User: The target is a B12-binding N-terminal domain-containing protein from Eubacterium.

Target sequence: MEFKVITNLMANLEEENLMLAIDEFLALNPSREEGLYVIEACRQGTEKVGTLFEAGEYFAGDLLLAGQLFREVKKRLEPVVGSGLDDLKSGAIALGPVYGDGQEDGNEIFRRLVEMAGFIVINPCCKGSLQHSTN

Starting nanobody: QVQLVESGGGLVQPGGSLRLSCAASGSISSFQALGWYRQAPGEQRESVASMILEELILYADSVKGRFTISRDNAKNTVALQMNSLKPEDTAVYYCHARKRIGGVNPDYWGQGTQVTVSS

The predicted pose of the binder on its target:
């Protein structure tokens, strides 16, 4: 099942075309499994938004829009796939500390904005410490 | 005002084929979605095939592998090739389109064409 168009619509933040595609998909009375594929296609789109943000091509407003669009898609697909989609994150974004001195007033506000968009915030310097906990 | 006119319906035996066509009064390249719905007696109208942004093609599970939607921009038509027809495909088939106008996506419907699959 191929939903690359939906991924691209999300990644490009094409709100009206994305919602039209979701509405046309829903009109076909899709199965739960098909709904989960569309959700994952959208999540891959938000993940690309996060990558473009890290590259400096998108900004904080773009992350917030992506998060809002993903929440709207989840809401519309809830009758098809059921509840529990709130835990599905938009992706992960690496935010470095502001030069490691614990001064994080601006970083904390920004971290909250990123988390409001549904992204997991990863500190690059702490990423190695997590490898000891994996099996 | 956009007008959609269906043709190609008729009576066919189970296992047979029909090709529906929908002619549009305007350029079909201006529509964000083109598709086909059907309505059997006593049933709600249901979507059977949709083409979104000229790229995404979706089918209802009941017709996957048997029906094929296509478009002809030069003739300004969208078609539904229906193969391996079953009695449960008996319905009035409607051409449907959505066009973006000033931030609004109004629906356009044809008058329908009858498809009857019976021995």
């Amino acid at each position: 099942m191929e939903f690359k168009v939906i991924t691209n619509l999300m990644a490009n933040l094409e709100e009206e075309n994305l919602m039209l595609a979701i509405d046309e998909f829903l009109a076909l009375n899709p199965s739960r499994e098909e709904g989960l594929y569309v959700i994952e296609a959208c999540r891959q789109g938000t993940e690309k938004v996060g990558t473009l943000f890290e590259a400096g091509e998108y900004f904080a407003g773009d992350l917030l829009l992506a998060g809002q669009l993903f929440r709207e898609v989840k809401k519309r697909l809830e009758p098809v796939v059921g509840s529990g989609l709130d835990d599905l994150k938009s992706g992960a974004i690496a935010l470095g500390p502001v030069y490691g001195d614990g001064q994080e007033d601006g970083n904390e506000i920004f971290r909250r904005l990123v988390e409001m968009a549904g992204f997991i915030v990863i500190n690059p310097c702490c990423k190695g410490s997590l490898q000891h906990s994996t099996n | 005002q956009v007008q959609l006119v269906e043709s190609g319906g008729g009576l066919v035996q189970p296992g047979g084929s029909l090709r529906l066509s929908c002619a549009a009064s305007g350029s079909i390249s201006s529509f964000q979605a083109l598709g086909w719905y059907r309505q059997a007696p006593g049933e709600q109208r249901e979507s059977v095939a949709s083409m979104i942004l000229e790229e995404l093609i979706l089918y209802a599970d009941s017709v996957k592998g048997r029906f094929t939607i296509s478009r002809d921009n030069a003739k300004n038509t969208v078609a539904l090739q229906m193969n391996s027809l079953k009695p449960e495909d008996t319905a009035v088939y409607y051409c449907h389109a959505r066009k973006r106008i000033g931030g609004v996506n109004p629906d356009y419907w044809g008058q329908g064409t009858q498809v009857t699959v019976s021995s």

Reply: Every structure and outcome here is a model's prediction, untested by experiment.

User: Numbering each chain sequentially, binder Leu58 in CDR2 rests against target Phe3, Phe25 and Leu28. Does L58W reduce binding?

Reply: Yes, predicted binding drops sharply, and the variant cannot be placed reliably on the target. Tryptophan is hydrophobic, like this patch, but its rigid double ring is probably too bulky.

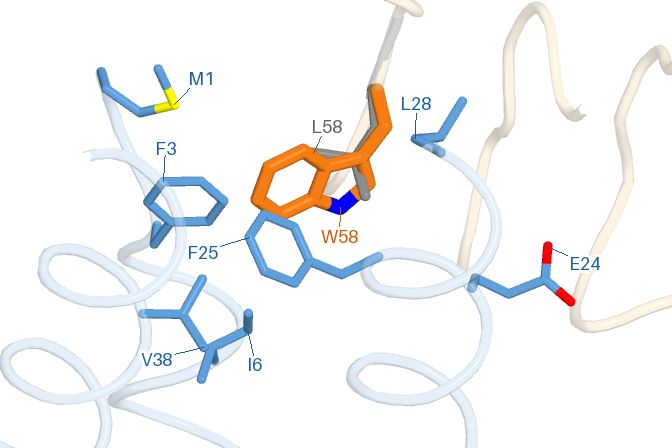
L58W overlaid on the earlier pose near target Phe3, Phe25 and Leu28, with the old side chain gray, the new one orange and target residues blue. Each close-up shows one of several predicted models, with close polar atoms joined by dashes; some don't hold up in repeat predictions, and the text doesn't count them.

User: Binder Tyr59 grazes target Leu28, and binder Gly103 grazes target Glu16. How does L58Q with Y59F and G103L compare with the running best?

Reply: It falls far short in predicted affinity, with no dependable pose. Polar glutamine may suit the hydrophobic patch poorly, though the three effects cannot be separated.

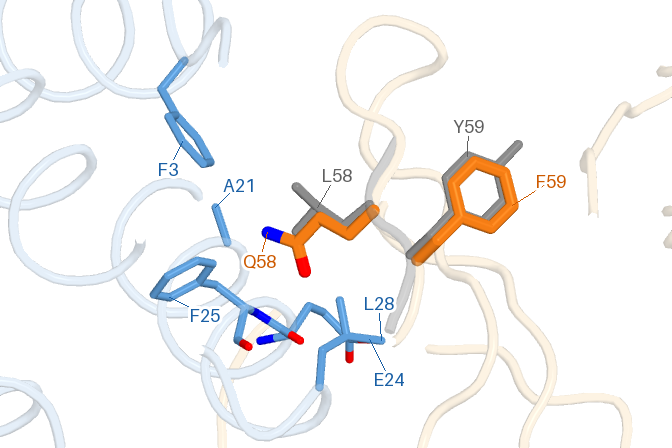
L58Q and Y59F overlaid on the earlier pose, near target Phe3, Phe25 and Leu28.

User: Target Glu24 takes a hydrogen bond from binder Ser50 and forms a salt bridge with binder Arg98. Do S50T, Y59W and R98K together improve or spoil binding?

Reply: They are predicted to spoil it badly, leaving the placement uncertain. Threonine's extra methyl or lysine's shorter reach could disturb the bonds to target Glu24, or tryptophan could crowd the interface.

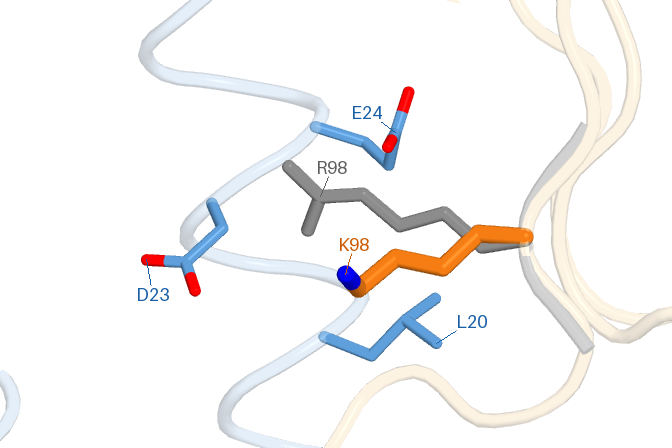
R98K overlaid on the earlier pose, near target Leu20, Asp23 and Glu24.

User: I need a binder at least as good as the running best. Binder Leu53 touches target Leu9 and Asn17. Does L53M with L58F and Y59D clear that bar?

Reply: No, modelled binding is far weaker, and no convincing complex emerges. A stiff ring at binder position 58, or added negative charge near an acidic surface, may contribute.

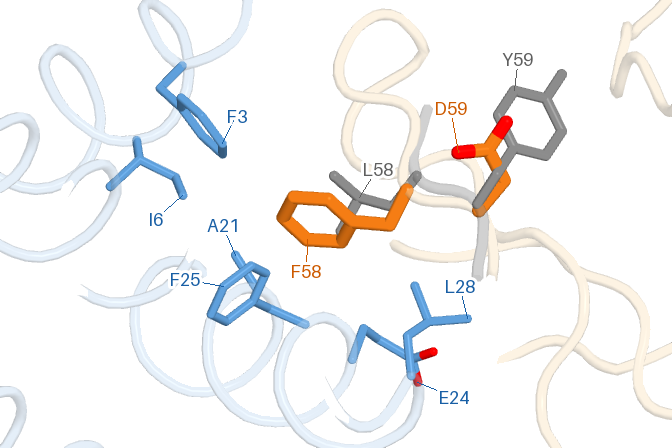
L58F and Y59D near target Phe3, Phe25 and Leu28.

User: In CDR2, Ile52 contacts target Ala21 and Glu24, while binder Leu56 contacts target Val5 and Ile6. Do I52F, L56R and L58N reduce binding?

Reply: Yes, the predicted loss is large, with no trustworthy contacts to inspect. Trading three aliphatic side chains for a ring, a charge and an amide plausibly disrupts the loop's hydrophobic face.

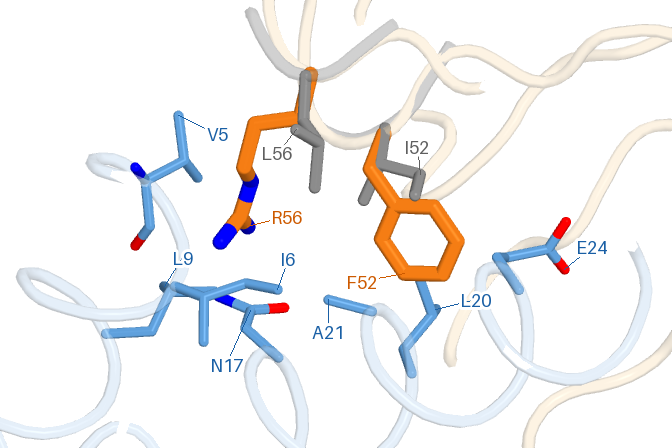
L56R and I52F overlaid on the earlier pose, near target Val5, Ile6, Ala21 and Glu24.

User: How does L56S with L58F and G103R, changing both those leucines and the glycine near target Glu16, compare with the running best?

Reply: Its computed affinity is much lower, and its pose is unsettled. Serine probably covers target Val5 and Ile6 poorly, though phenylalanine could also be responsible.

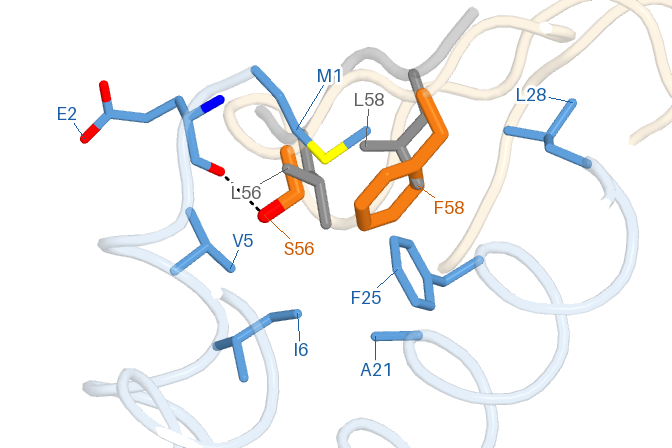
L58F and L56S near target Val5, Ile6, Phe25 and Leu28.

User: Does R98M alone, removing the CDR3 salt bridge to target Glu24, improve or spoil binding?

Reply: It tends to spoil predicted binding, though less severely than the preceding variants. The binder's placement is again doubtful. Methionine is long but neutral, suggesting that arginine's charged tip matters.

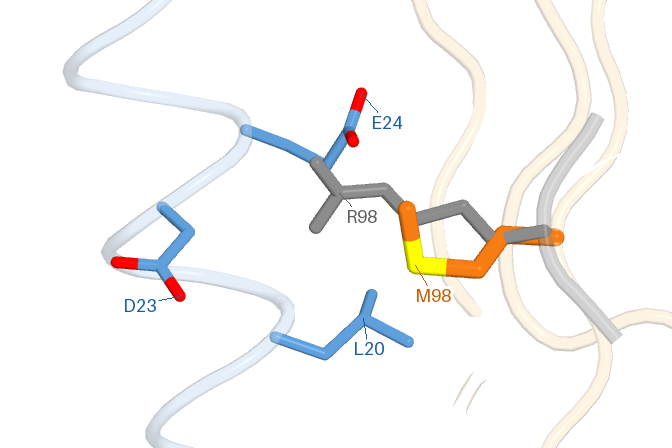
R98M near target Leu20, Asp23 and Glu24.

User: S50R, I52V and L56V alter CDR2 residues touching target Glu24, Ala21, Val5 and Ile6. Does this variant at least match the running best?

Reply: No, it is predicted to fall far short, without a credible pose. Arginine could attract target Glu24 but may not fit where serine sits. The valines' share is unknown.

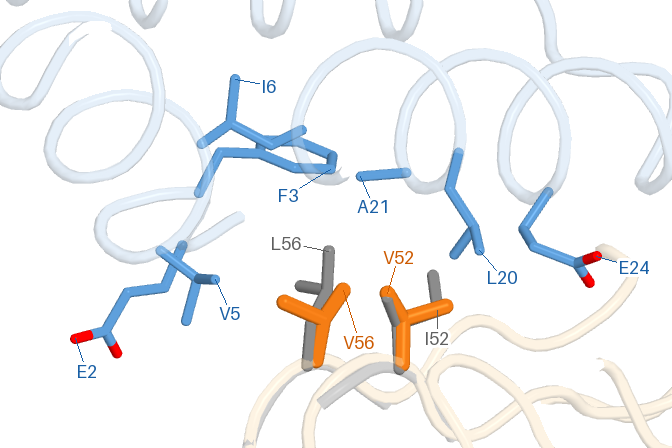
L56V and I52V overlaid on the earlier pose, near target Val5, Ile6, Ala21 and Glu24.

User: Binder Arg100 lies against target Glu16 and forms a salt bridge with it. Does R100L with L53F and L58A reduce binding?

Reply: Yes, expected binding falls steeply, and the contacts are unresolved. Alanine likely leaves the patch around target Phe25 uncovered, although the other replacements may contribute.

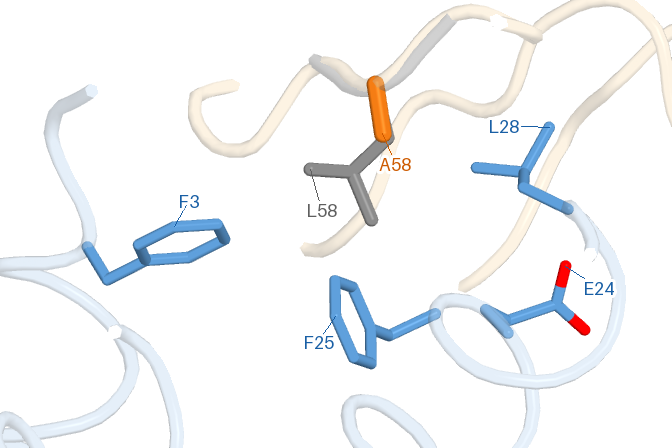
L58A overlaid on the earlier pose, near target Phe3, Phe25 and Leu28.

User: How does L58Y alone, replacing the leucine against target Phe3, Phe25 and Leu28, compare with the running best?

Reply: It trails far behind in predicted affinity and finds no reliable placement. Tyrosine and tryptophan each lose on their own, so this site seems to resist large aromatic rings.

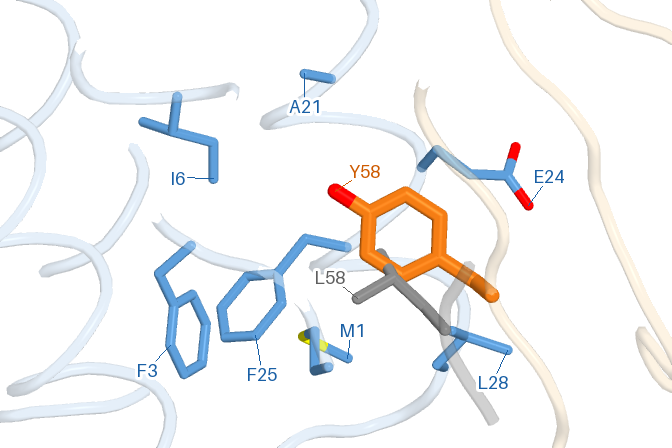
L58Y near target Phe3, Phe25 and Leu28.

User: In CDR3, Asn105 brushes target Leu20, while binder Arg100 and Gly103 lie by target Glu16. Do R100L, G103R and N105R improve or spoil binding?

Reply: They improve predicted binding, and all three enter the running best. Binder Leu100 contacts target Glu16 and Asn17, while binder Arg103 takes over the salt bridge to Glu16. Binder Arg105 lies along target Met19 and Leu20 and pairs with Asp23, despite the target's positive Arg76 nearby. The gain may come from broader contact that preserves charge pairing, but no replacement is isolated.

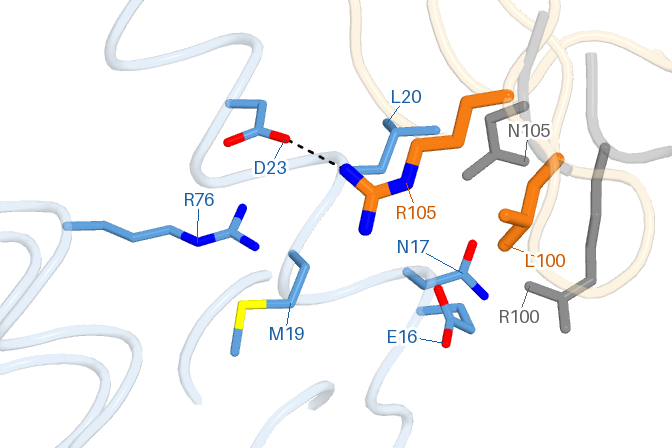
N105R and R100L near target Glu16, Asn17, Met19, Leu20, Asp23 and Arg76.

User: Gln32 in CDR1 touches target Leu20. Does Q32D with R103G and R105F, replacing both new arginines, at least equal the running best?

Reply: No, modelled binding is far weaker, with no clear pose. Removing two salt bridges while adding negative charge probably suits this acidic helix poorly.

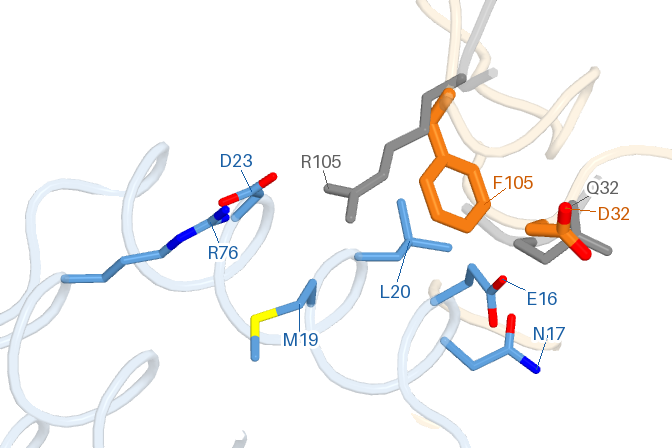
R105F and Q32D near target Glu16, Leu20 and Asp23.

User: Binder Gly102 only skims target Glu16. Does G102R reduce binding?

Reply: Yes, it reduces predicted binding. The arginine makes no lasting target contact, so the contacts do not explain the loss. Perhaps CDR3 needs glycine's flexibility here.

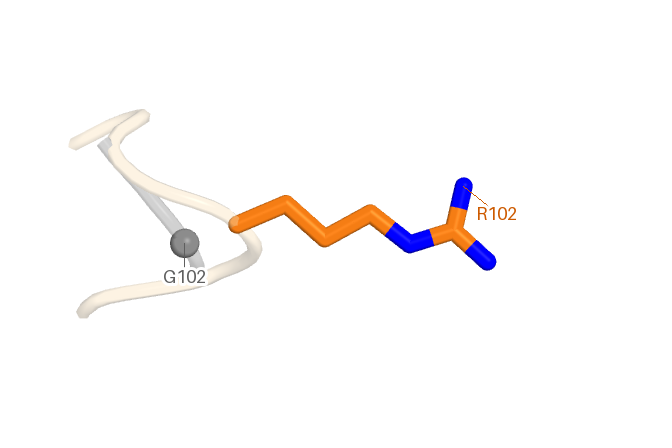
G102R, with no target residue close enough to be drawn.

User: Q32N, L58M and R105S change residues touching target Leu20, the Phe25 patch and Asp23, respectively. How does this variant compare with the running best?

Reply: It comes out ahead in predicted affinity, and all three replacements carry forward. Binder Asn32 hydrogen-bonds to target Asn17, and binder Met58 nestles against target Glu24, Phe25 and Leu28. Binder Ser105 loses the salt bridge and scarcely reaches target Leu20, which binder Leu100 now contacts. Flexible methionine may fit where rings cannot, and serine may relieve repulsion from target Arg76, but the credit cannot be divided.

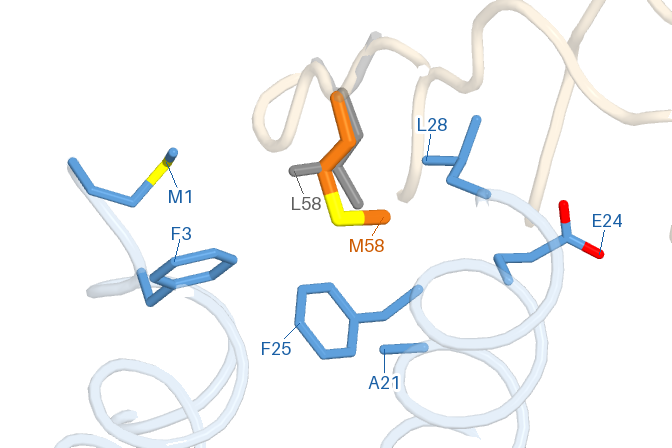
L58M near target Phe3, Glu24, Phe25 and Leu28.

User: Binder Ile52 now touches target Leu20, Ala21 and Glu24. Does I52V alone improve or spoil binding?

Reply: It improves computed binding and joins the running best. Valine keeps the same three partners, while target Leu20 gains contact with binder Asn32 and loses it with binder Arg98. The contacts offer no clear explanation, though a smaller side chain may let the loops settle. The earlier loss with S50R and L56V therefore probably does not stem from I52V.

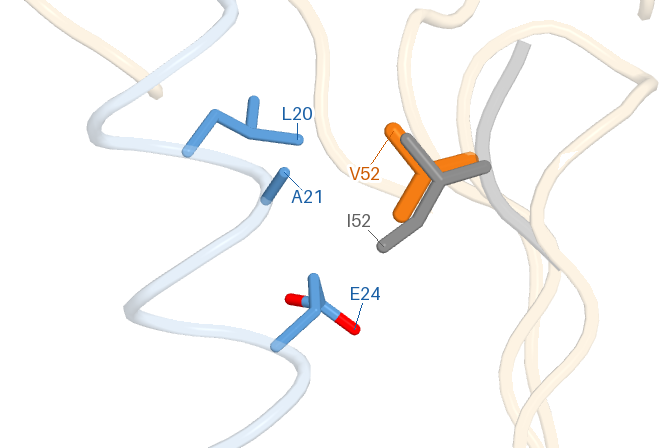
I52V near target Leu20, Ala21 and Glu24.

User: Binder Asn32 hydrogen-bonds to target Asn17 and touches target Leu20. Is the N32D variant at least as good as the running best?

Reply: No, it falls far short in predicted binding, and aspartate holds no stable target contact. The side chains are similar in size, so the likely cause is losing the amide's hydrogen-bond donor or bringing negative charge toward an acidic helix.

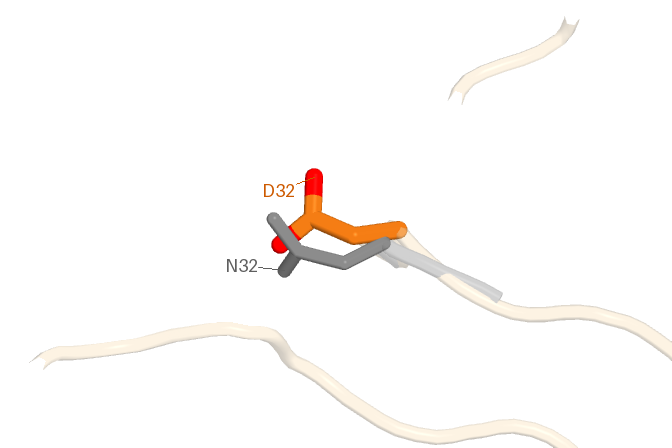
N32D with the old binder overlaid on the new pose, and no target residue close enough to be drawn.

User: Which design is best overall?

Reply: The one carrying Q32N, I52V, L58M, R100L, G103R and N105S relative to the start. Its predicted binding is far better, and its interface is modelled confidently.

Final sequence: QVQLVESGGGLVQPGGSLRLSCAASGSISSFNALGWYRQAPGEQRESVASMVLEELIMYADSVKGRFTISRDNAKNTVALQMNSLKPEDTAVYYCHARKLIGRVSPDYWGQGTQVTVSS

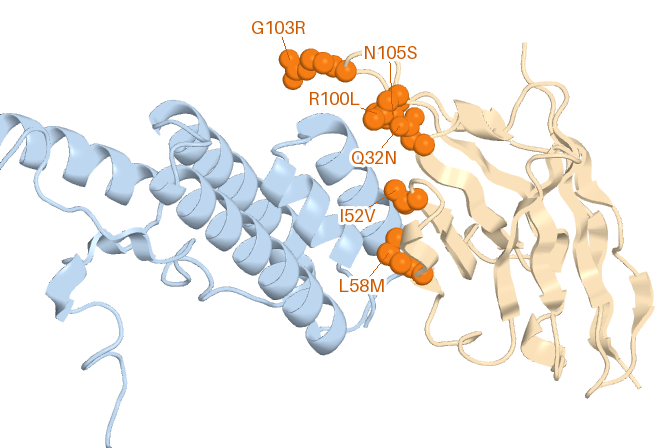
The final complex, with the target pale blue, the binder pale orange and side chains that differ from the start as orange spheres.

User: What does this target want from a binder?

Reply: The predictions favor a hydrophobic CDR2 face of moderate bulk. Binder Val52 meets target Leu20, Ala21 and Glu24; binder Leu53 meets target Leu9 and Asn17; binder Leu56 meets target Phe3, Val5 and Ile6; and binder Met58 covers target Phe3, Phe25 and Leu28. In CDR3, Leu100 extends this packing to target Glu16, Asn17 and Leu20.

They also favor polar partners: binder Ser50 and Arg98 for target Glu24, and a neutral amide at binder position 32 for target Asn17. Framework Lys64 pairs with target Glu34, though no variant tests it. Binder Arg103 and Ser105 are not among the final contacts, so their value is uncertain.

On the binder, the predictions argue against large rings at 58, negative charge at 32, losing the charge at 98 and arginine at 102. Small or polar residues at 56 and 58 also look unfavorable, though that evidence comes only from combined replacements.